Side-chain mutations in a minibinder directed at SepF

A phenylalanine, set beside an aspartate on a largely helical surface, marked the site studied on the cell division protein SepF from Flavonifractor plautii. An 88-residue minibinder faced this surface and was mutated stepwise, each candidate being built from and compared with the best design so far, the incumbent. Nothing was measured experimentally; the structures and all effects on binding were computed predictions.

Target sequence: MPHDSNIITIYQSWAGKIFIQAPMREQQALDIASLIKEGHIVVLNLERCGSVESQKLLDFISGAAYAREYKMNKIAVSTYLIAPPEVAIISLID

Starting binder sequence: MEEEIKKALEIVKKNKDDPFKAEKEIKELLGLHGKIHTLENLAKSLGKKVEDLSEEEIKKWILAKVAFALLVYEDEKEFEEILKKKIN

Co-folded model of the target and the binder:
Amino acid sequence: MPHDSNIITIYQSWAGKIFIQAPMREQQALDIASLIKEGHIVVLNLERCGSVESQKLLDFISGAAYAREYKMNKIAVSTYLIAPPEVAIISLID
Amino acid sequence: MEEEIKKALEIVKKNKDDPFKAEKEIKELLGLHGKIHTLENLAKSLGKKVEDLSEEEIKKWILAKVAFALLVYEDEKEFEEILKKKIN
Repeated sequence: MPHDSNIITIYQSWAGKIFIQAPMREQQALDIASLIKEGHIVVLNLERCGSVESQKLLDFISGAAYAREYKMNKIAVSTYLIAPPEVAIISLID
Repeated sequence: MEEEIKKALEIVKKNKDDPFKAEKEIKELLGLHGKIHTLENLAKSLGKKVEDLSEEEIKKWILAKVAFALLVYEDEKEFEEILKKKIN
């Protein structure tokens, strides 16, 4: 059903996609970073990586995020939420 | 810091096809070790609290982050603009 003409659009929201990535190898870093470059939300699950690979991936990907002022929040032991700055993230945990 | 910026750019250009070699070389150039994806990680790696990081330590961390971004975004003009904005 088409919507009624009385809608008031107050806020232009983010229009990307949510990608859930569980890399096993550090070589996947560029593909994941390209999703960030394109304005998507990335849920990055590092549980399949060793500690060295996790460090390399996090340091690299956080650079891509930092340059565009992306939000990057640890949401679990091995999982990060990476989102464009216009996306509101509401955390009930510090 | 201008010398480190030039060297970081050379490392990125030389290693476009091997971003983790670039990452390693940039970290070695700037004296960064261990996890550095947050300022808290940087501070911990130096045995400090975040509030005790020096201006130079923060600037080196920023340069590293923006250099890593250049490996992805491949735009040198954007690199200089971002770096000026973040450091100033």

In the starting model, the binder's second helix and the loop after it lay against target Asp59 and Phe60. Its fourth helix crossed the target stretch from Asp59 to Arg68, and its fifth met target Tyr66 through Glu69.

(1) The first candidate changed binder lysine 65 to asparagine. From the fourth helix, the lysine had hydrogen-bonded to target Ser62 and rested against Ser62, Gly63 and Tyr66. The variant was predicted to bind the target worse. Asn65 still met target Gly63 and Tyr66 but no longer Ser62, and binder Val66 lost contact with target Tyr66. The shorter side chain probably lacked the necessary reach, and lysine was retained.

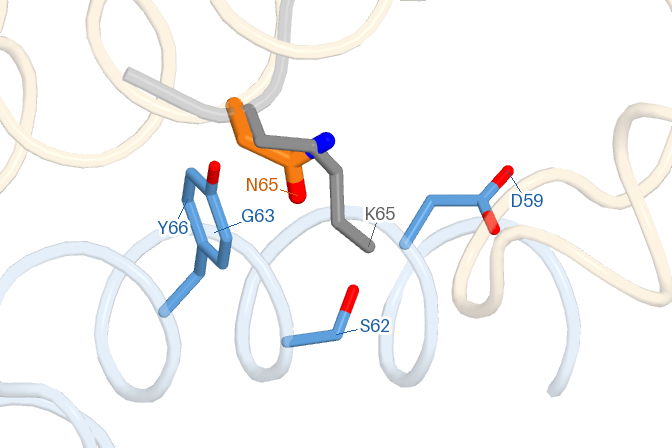
Binder lysine 65 (old side chain, gray) to asparagine (new, orange), with target Asp59, Ser62, Gly63 and Tyr66 in blue. Only one of the repeated predictions is pictured each time, with dashes for its possible hydrogen bonds; a bond that most other predictions lack is treated as absent in the text.

(2) Two mutations were made together in the binder's fourth helix, leucine 71 to phenylalanine and valine 72 to leucine. Both original residues had touched target Phe60, and the valine also Ala33. What the pair did to predicted binding was reduce it sharply. Phe71 stayed on target Phe60, while Leu72 left it, lying against Ala33, Lys37 and Ala64 with a backbone hydrogen bond to Lys37. Binder Glu23 and Tyr73 lost their hydrogen bonds to the target backbone. Added bulk may have displaced these residues, although neither mutation could be blamed individually.

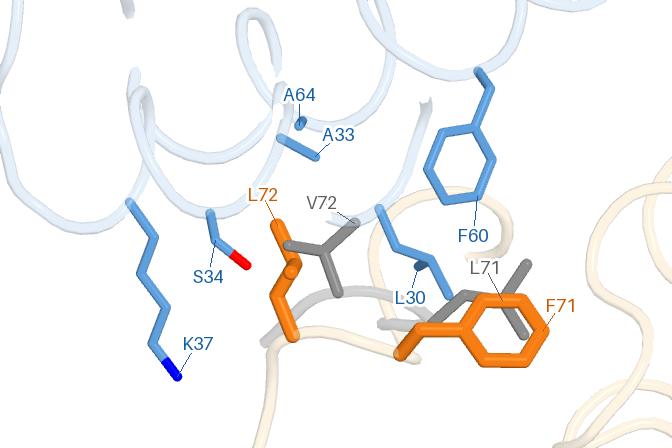
Binder leucine 71 to phenylalanine and valine 72 to leucine, with target Ala33, Lys37, Phe60 and Ala64.

(3) Mutating binder lysine 65 to valine put a short, branched side chain where the lysine had spanned target Ser62, Gly63 and Tyr66. Introducing it greatly lowered the predicted affinity. The binder could not be placed reliably, so no new contacts could be assigned. Loss of the lysine's length and hydrogen-bonding tip was a plausible cause.

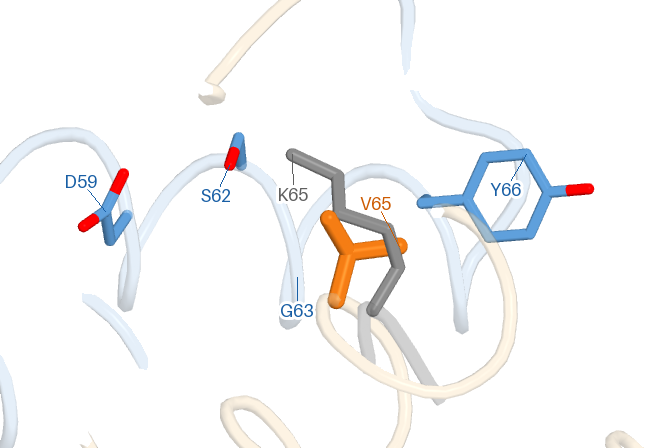
Binder lysine 65 to valine, with target Asp59, Ser62, Gly63 and Tyr66.

(4) This candidate combined binder phenylalanine 68 to glutamine, in the fourth helix, with glutamate 78 to valine, in the fifth. The ring had lain against target Asp59 and Phe60, and the glutamate had formed a salt bridge with target Arg68. In the model, the combination seemed strongly unfavorable to binding. Gln68 only grazed target Asp59, Phe60 and Gly63, and Val78 found no consistent partner. Binder Glu23 and Lys65 made new contacts, but these apparently did not compensate. Either the lost ring or the lost charge pair, or both, could have been responsible.

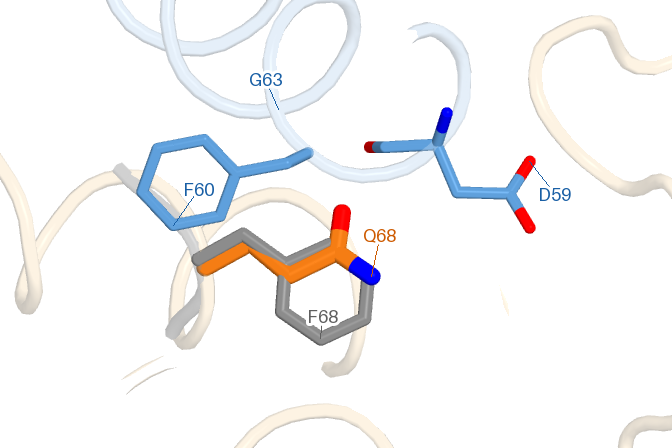
Binder phenylalanine 68 to glutamine, with target Asp59, Phe60 and Gly63.

(5) The next mutation was binder alanine 69 to leucine, at a fourth-helix position that only brushed target Gly63, Ala64 and Ala67. Relative to the incumbent, it was predicted to be highly detrimental to binding. No dependable model of the complex emerged. These small target residues probably let the helices approach closely, leaving room for a methyl group but not for leucine.

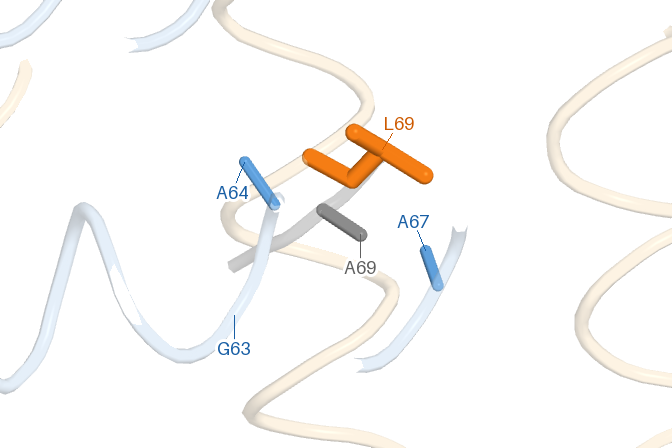
Binder alanine 69 to leucine, with target Gly63, Ala64 and Ala67.

(6) In the binder's second helix, proline 19 to phenylalanine replaced a residue seated against target Leu30 and Phe60. Incorporating it reduced the computed affinity. Phe19 met the same partners, but neighboring binder Phe20 lost contact with target Phe60. The larger ring thus appeared to disturb its neighbor without reaching anything new, and proline was kept.

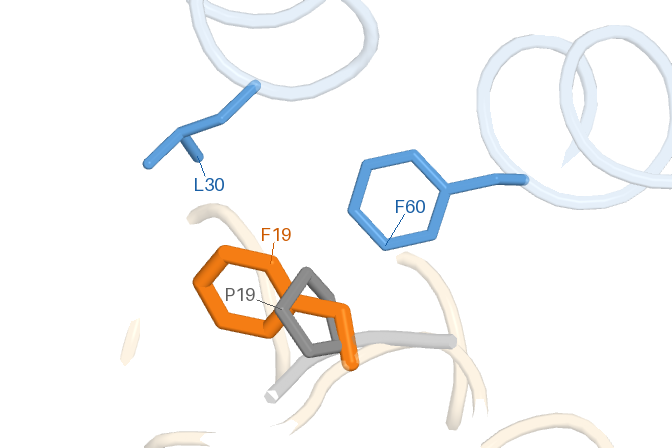
Binder proline 19 to phenylalanine, with target Leu30 and Phe60.

(7) Binder lysine 65 to serine substituted a small hydroxyl side chain for the one that had bonded to target Ser62 and lain along Gly63 and Tyr66. The variant was predicted to bind far worse, and its position on the target was uncertain. Taken with asparagine and valine, the result suggested that polarity alone was insufficient and that the position needed lysine's length, its charge, or both.

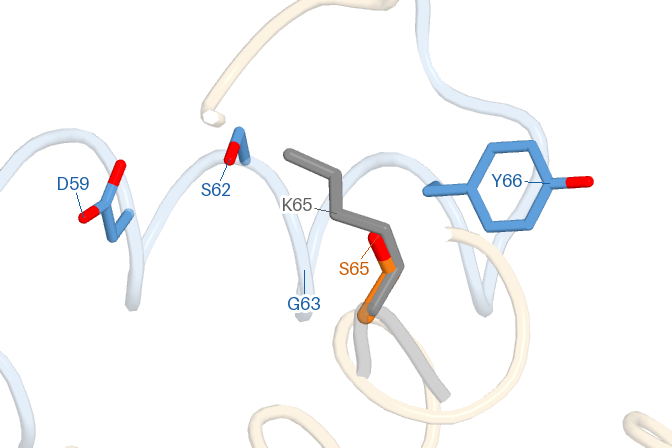
Binder lysine 65 to serine, with target Asp59, Ser62, Gly63 and Tyr66.

(8) Binder phenylalanine 68 to histidine exchanged the ring resting on target Asp59 and Phe60 for a smaller, more polar one. Its modelled effect on binding was a large reduction. His68 touched only target Phe60, and binder Phe20 and Glu23 lost their interactions with that residue. At target Asp59, binder His37 gained packing while Ile36 lost it. The position seemed to prefer a hydrophobic ring, consistent with the earlier glutamine candidate.

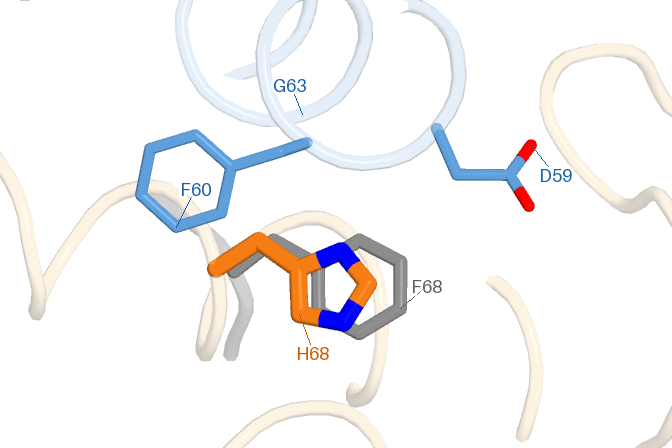
Binder phenylalanine 68 to histidine, with target Asp59, Phe60 and Gly63.

(9) Binder phenylalanine 20 to tyrosine added a hydroxyl to a second-helix ring that had contacted target Glu26, Ala29, Lys56 and Phe60. Introducing it lowered the predicted affinity substantially. Tyr20 kept only target Lys56, to whose backbone it hydrogen-bonded. Binder Pro19 came away from target Leu30 and Phe60, and binder Glu23 lost its hydrogen bond, although binder His37 gained contacts with target Gln55 and Asp59. Accommodating the hydroxyl probably shifted the binder at the expense of nonpolar packing. The starting design remained the incumbent.

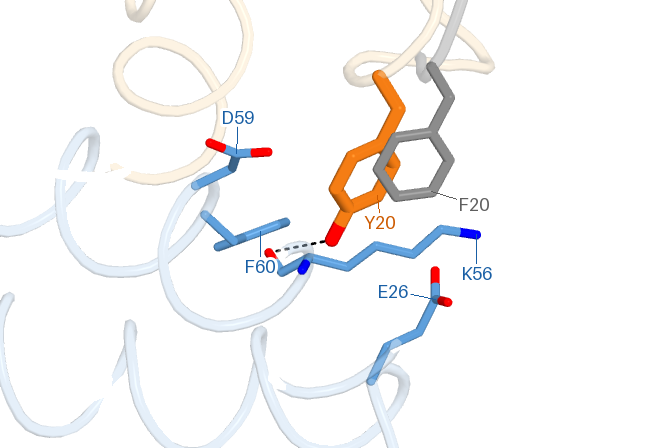
Binder phenylalanine 20 to tyrosine, with the old binder overlaid on the new pose beside target Glu26, Lys56, Asp59 and Phe60.

(10) Also in the second helix, the binder received the mutation glutamate 23 to methionine. The glutamate had hydrogen-bonded to the backbone of target Phe60 while lying near the similarly charged Asp59. Placed in the incumbent, the mutation seemed favorable to predicted binding. Met23 settled against target Asp59 and Phe60, and binder Val72 gained contact with target Ala64, while binder Ile36 kept only its backbone bond to target Asp59. Relief of charge repulsion, together with flexible nonpolar packing, probably outweighed the lost hydrogen bond. This candidate became the incumbent.

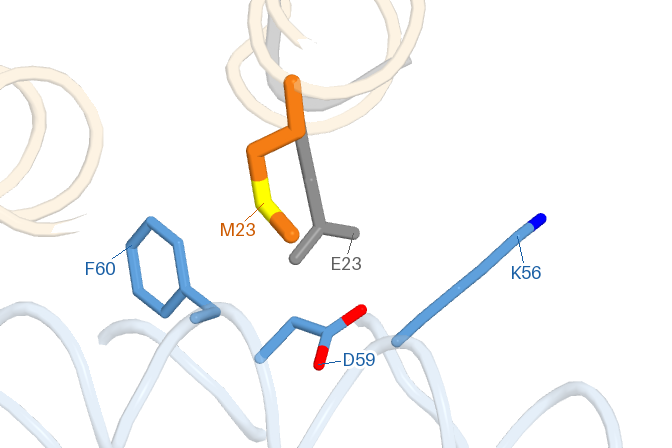
Binder glutamate 23 to methionine, with target Lys56, Asp59 and Phe60.

(11) In the binder loop, isoleucine 36 to glutamate altered a residue whose backbone had hydrogen-bonded to target Asp59. The prediction marked it as detrimental to binding relative to the incumbent. Glu36 had no persistent target contact, binder His37 lost its own backbone bond to target Asp59, and binder Lys86 lost its bond to the backbone of target Tyr66. Repulsion between the new carboxylate and the target aspartate may have pushed the loop away, and isoleucine was retained.

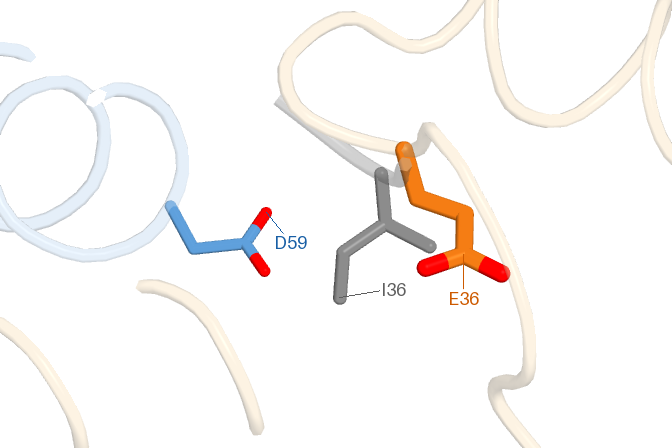
Binder isoleucine 36 to glutamate, with target Asp59.

(12) The same binder loop received glycine 34 to aspartate and histidine 37 to tyrosine. The glycine had made marginal contact with target Gln55 and Asp59, while the histidine had touched Leu58 and bonded through its backbone to Asp59. Incorporating both boosted the computed affinity. Tyr37 preserved that bond and spread across target Gln55, Leu58 and Asp59, whereas Asp34 merely skimmed the target aspartate. The broader ring was a plausible cause, but this candidate alone could not separate the mutations. Both were carried forward.

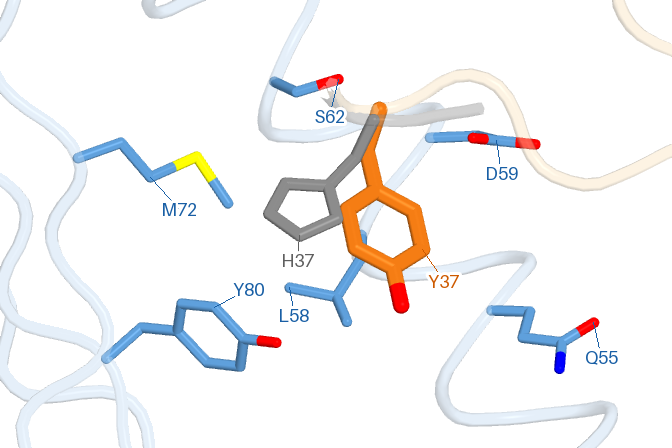
Binder histidine 37 to tyrosine, with target Gln55, Leu58, Asp59, Ser62, Met72 and Tyr80.

(13) Binder tyrosine 37 to histidine reverted the residue covering target Gln55, Leu58 and Asp59, while binder Asp34 stayed in place. This variant was predicted to bind worse than the incumbent. His37 retained the backbone bond to target Asp59 but packed against Leu58 alone. The comparison isolated a benefit from tyrosine, probably its wider contact surface, and Tyr37 was kept.

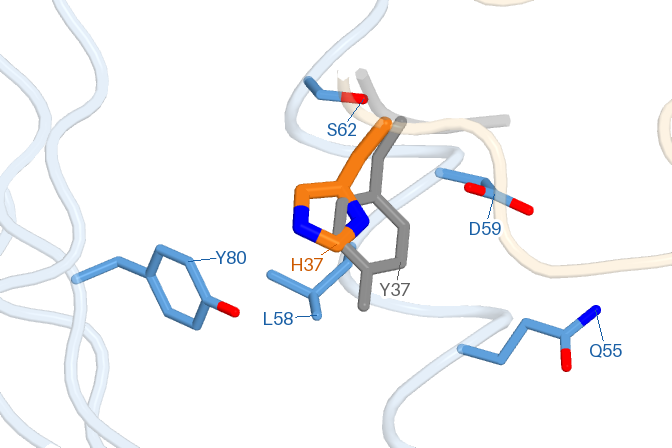
Binder tyrosine 37 to histidine, with target Gln55, Leu58, Asp59, Ser62 and Tyr80.

(14) Binder phenylalanine 20 to leucine replaced a ring that by then lay against target Glu26, Ala29 and Lys56. What this mutation did to predicted binding was improve it. Leu20 contacted target Glu26 and Gln27, binder Met23 reached target Lys56, and binder Val72 gained packing and a backbone hydrogen bond with target Lys37. Binder Tyr37, however, no longer touched target Gln55. A smaller nonpolar residue may have let the surfaces settle together in a way the larger, more polar tyrosine had not. This candidate became the incumbent.

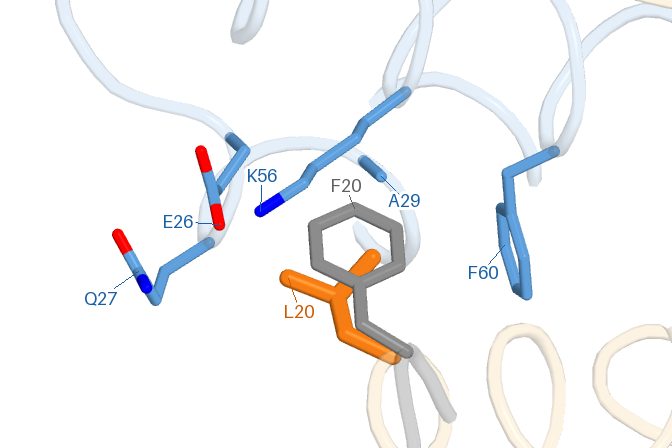
Binder phenylalanine 20 to leucine, with target Glu26, Gln27, Ala29, Lys56 and Phe60.

(15) Binder valine 72 to tyrosine was paired with glutamate 78 to phenylalanine. The valine had sat among target Ala33, Lys37, Phe60 and Ala64, its backbone bonded to Lys37, and the glutamate had paired with target Arg68. Introducing the two aromatic residues severely lowered the predicted affinity, and no trustworthy bound arrangement was obtained. Crowding at position 72 and removal of the salt bridge were both possible causes and could not be distinguished.

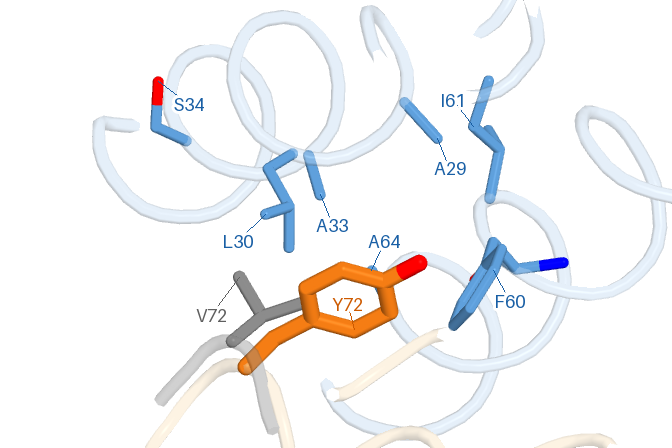
Binder valine 72 to tyrosine, with target Ala29, Leu30, Ala33, Phe60 and Ala64.

(16) Binder lysine 27 to threonine changed a second-helix residue that had formed a salt bridge with target Asp59. In the computed comparison, it seemed unfavorable to binding. Thr27 made no lasting contact with the target, although binder Lys35 gained a backbone hydrogen bond to target Asp59. That bond apparently could not replace the charge pair, and Lys27 was retained.

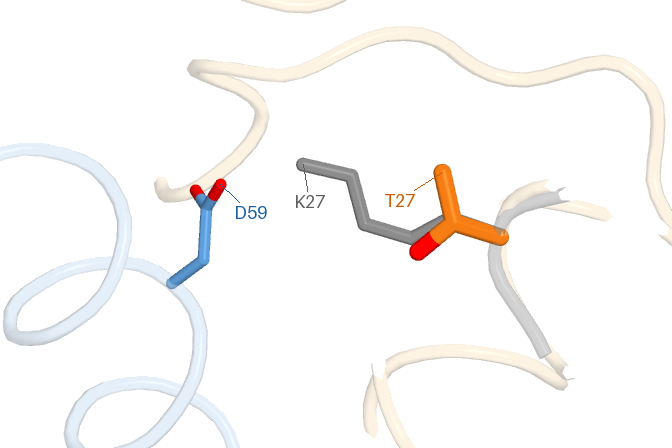
Binder lysine 27 to threonine, with target Asp59.

(17) Binder alanine 69 to leucine was tried again in the updated incumbent, where the alanine still lightly touched target Gly63, Ala64 and Ala67. It was predicted to be very detrimental to binding, and the complex again could not be modelled with confidence. The same result in two backgrounds supported the inference that space here was tight.

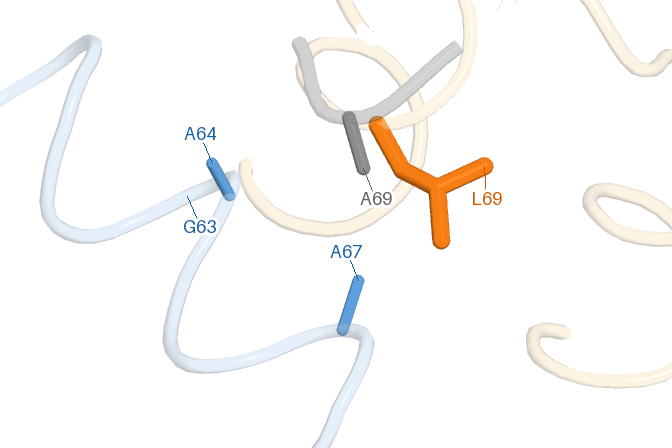
Binder alanine 69 to leucine, beside target Gly63, Ala64 and Ala67.

The best design overall was candidate 14, which was predicted to bind far better than the starting binder, with a confidently modelled interface. It carried phenylalanine 20 to leucine, glutamate 23 to methionine, glycine 34 to aspartate and histidine 37 to tyrosine, although the separate contribution of Asp34 remained unknown.

Final binder sequence: MEEEIKKALEIVKKNKDDPLKAMKEIKELLGLHDKIYTLENLAKSLGKKVEDLSEEEIKKWILAKVAFALLVYEDEKEFEEILKKKIN

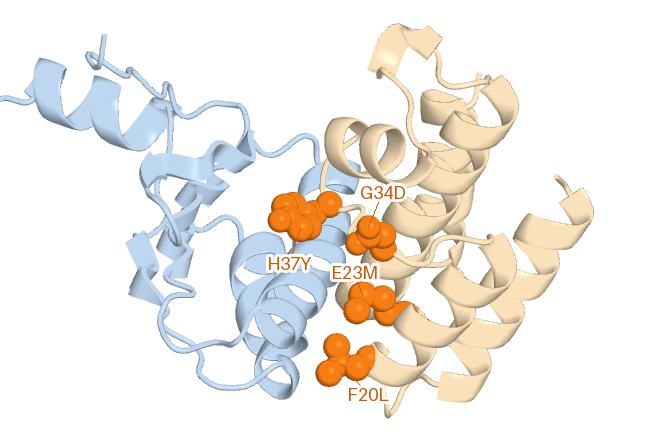
The whole final complex, with the target in pale blue, the binder in pale orange and the side chains that differ from the start as orange spheres.

Around target Asp59 and Phe60, the predictions favored a binder that combined nonpolar packing with complementary polar groups. The aspartate was best met by a positive charge at binder position 27, backbone hydrogen bonds from positions 36 and 37, tyrosine at 37 and a hydrophobic ring at 68. The phenylalanine was covered by binder Pro19, Met23, Leu71 and Val72, with a medium-sized aliphatic residue preferred nearby at 20. Farther along, the models favored lysine at binder position 65 to reach target Ser62, and alanine at 69. Binder Trp61, Ile62, Val66 and Lys86 surrounded target Tyr66, and binder Tyr73 and Glu78 engaged target Arg68, though none of these was tested alone.

The predictions disfavored acidic residues at binder positions 23 and 36, shorter side chains at 27 and 65, more polar rings at 20 and 68, and added bulk at 19 and 69. Enlarging positions 71 and 72 or removing the charge at 78 also appeared best avoided, although that evidence came only from paired mutations.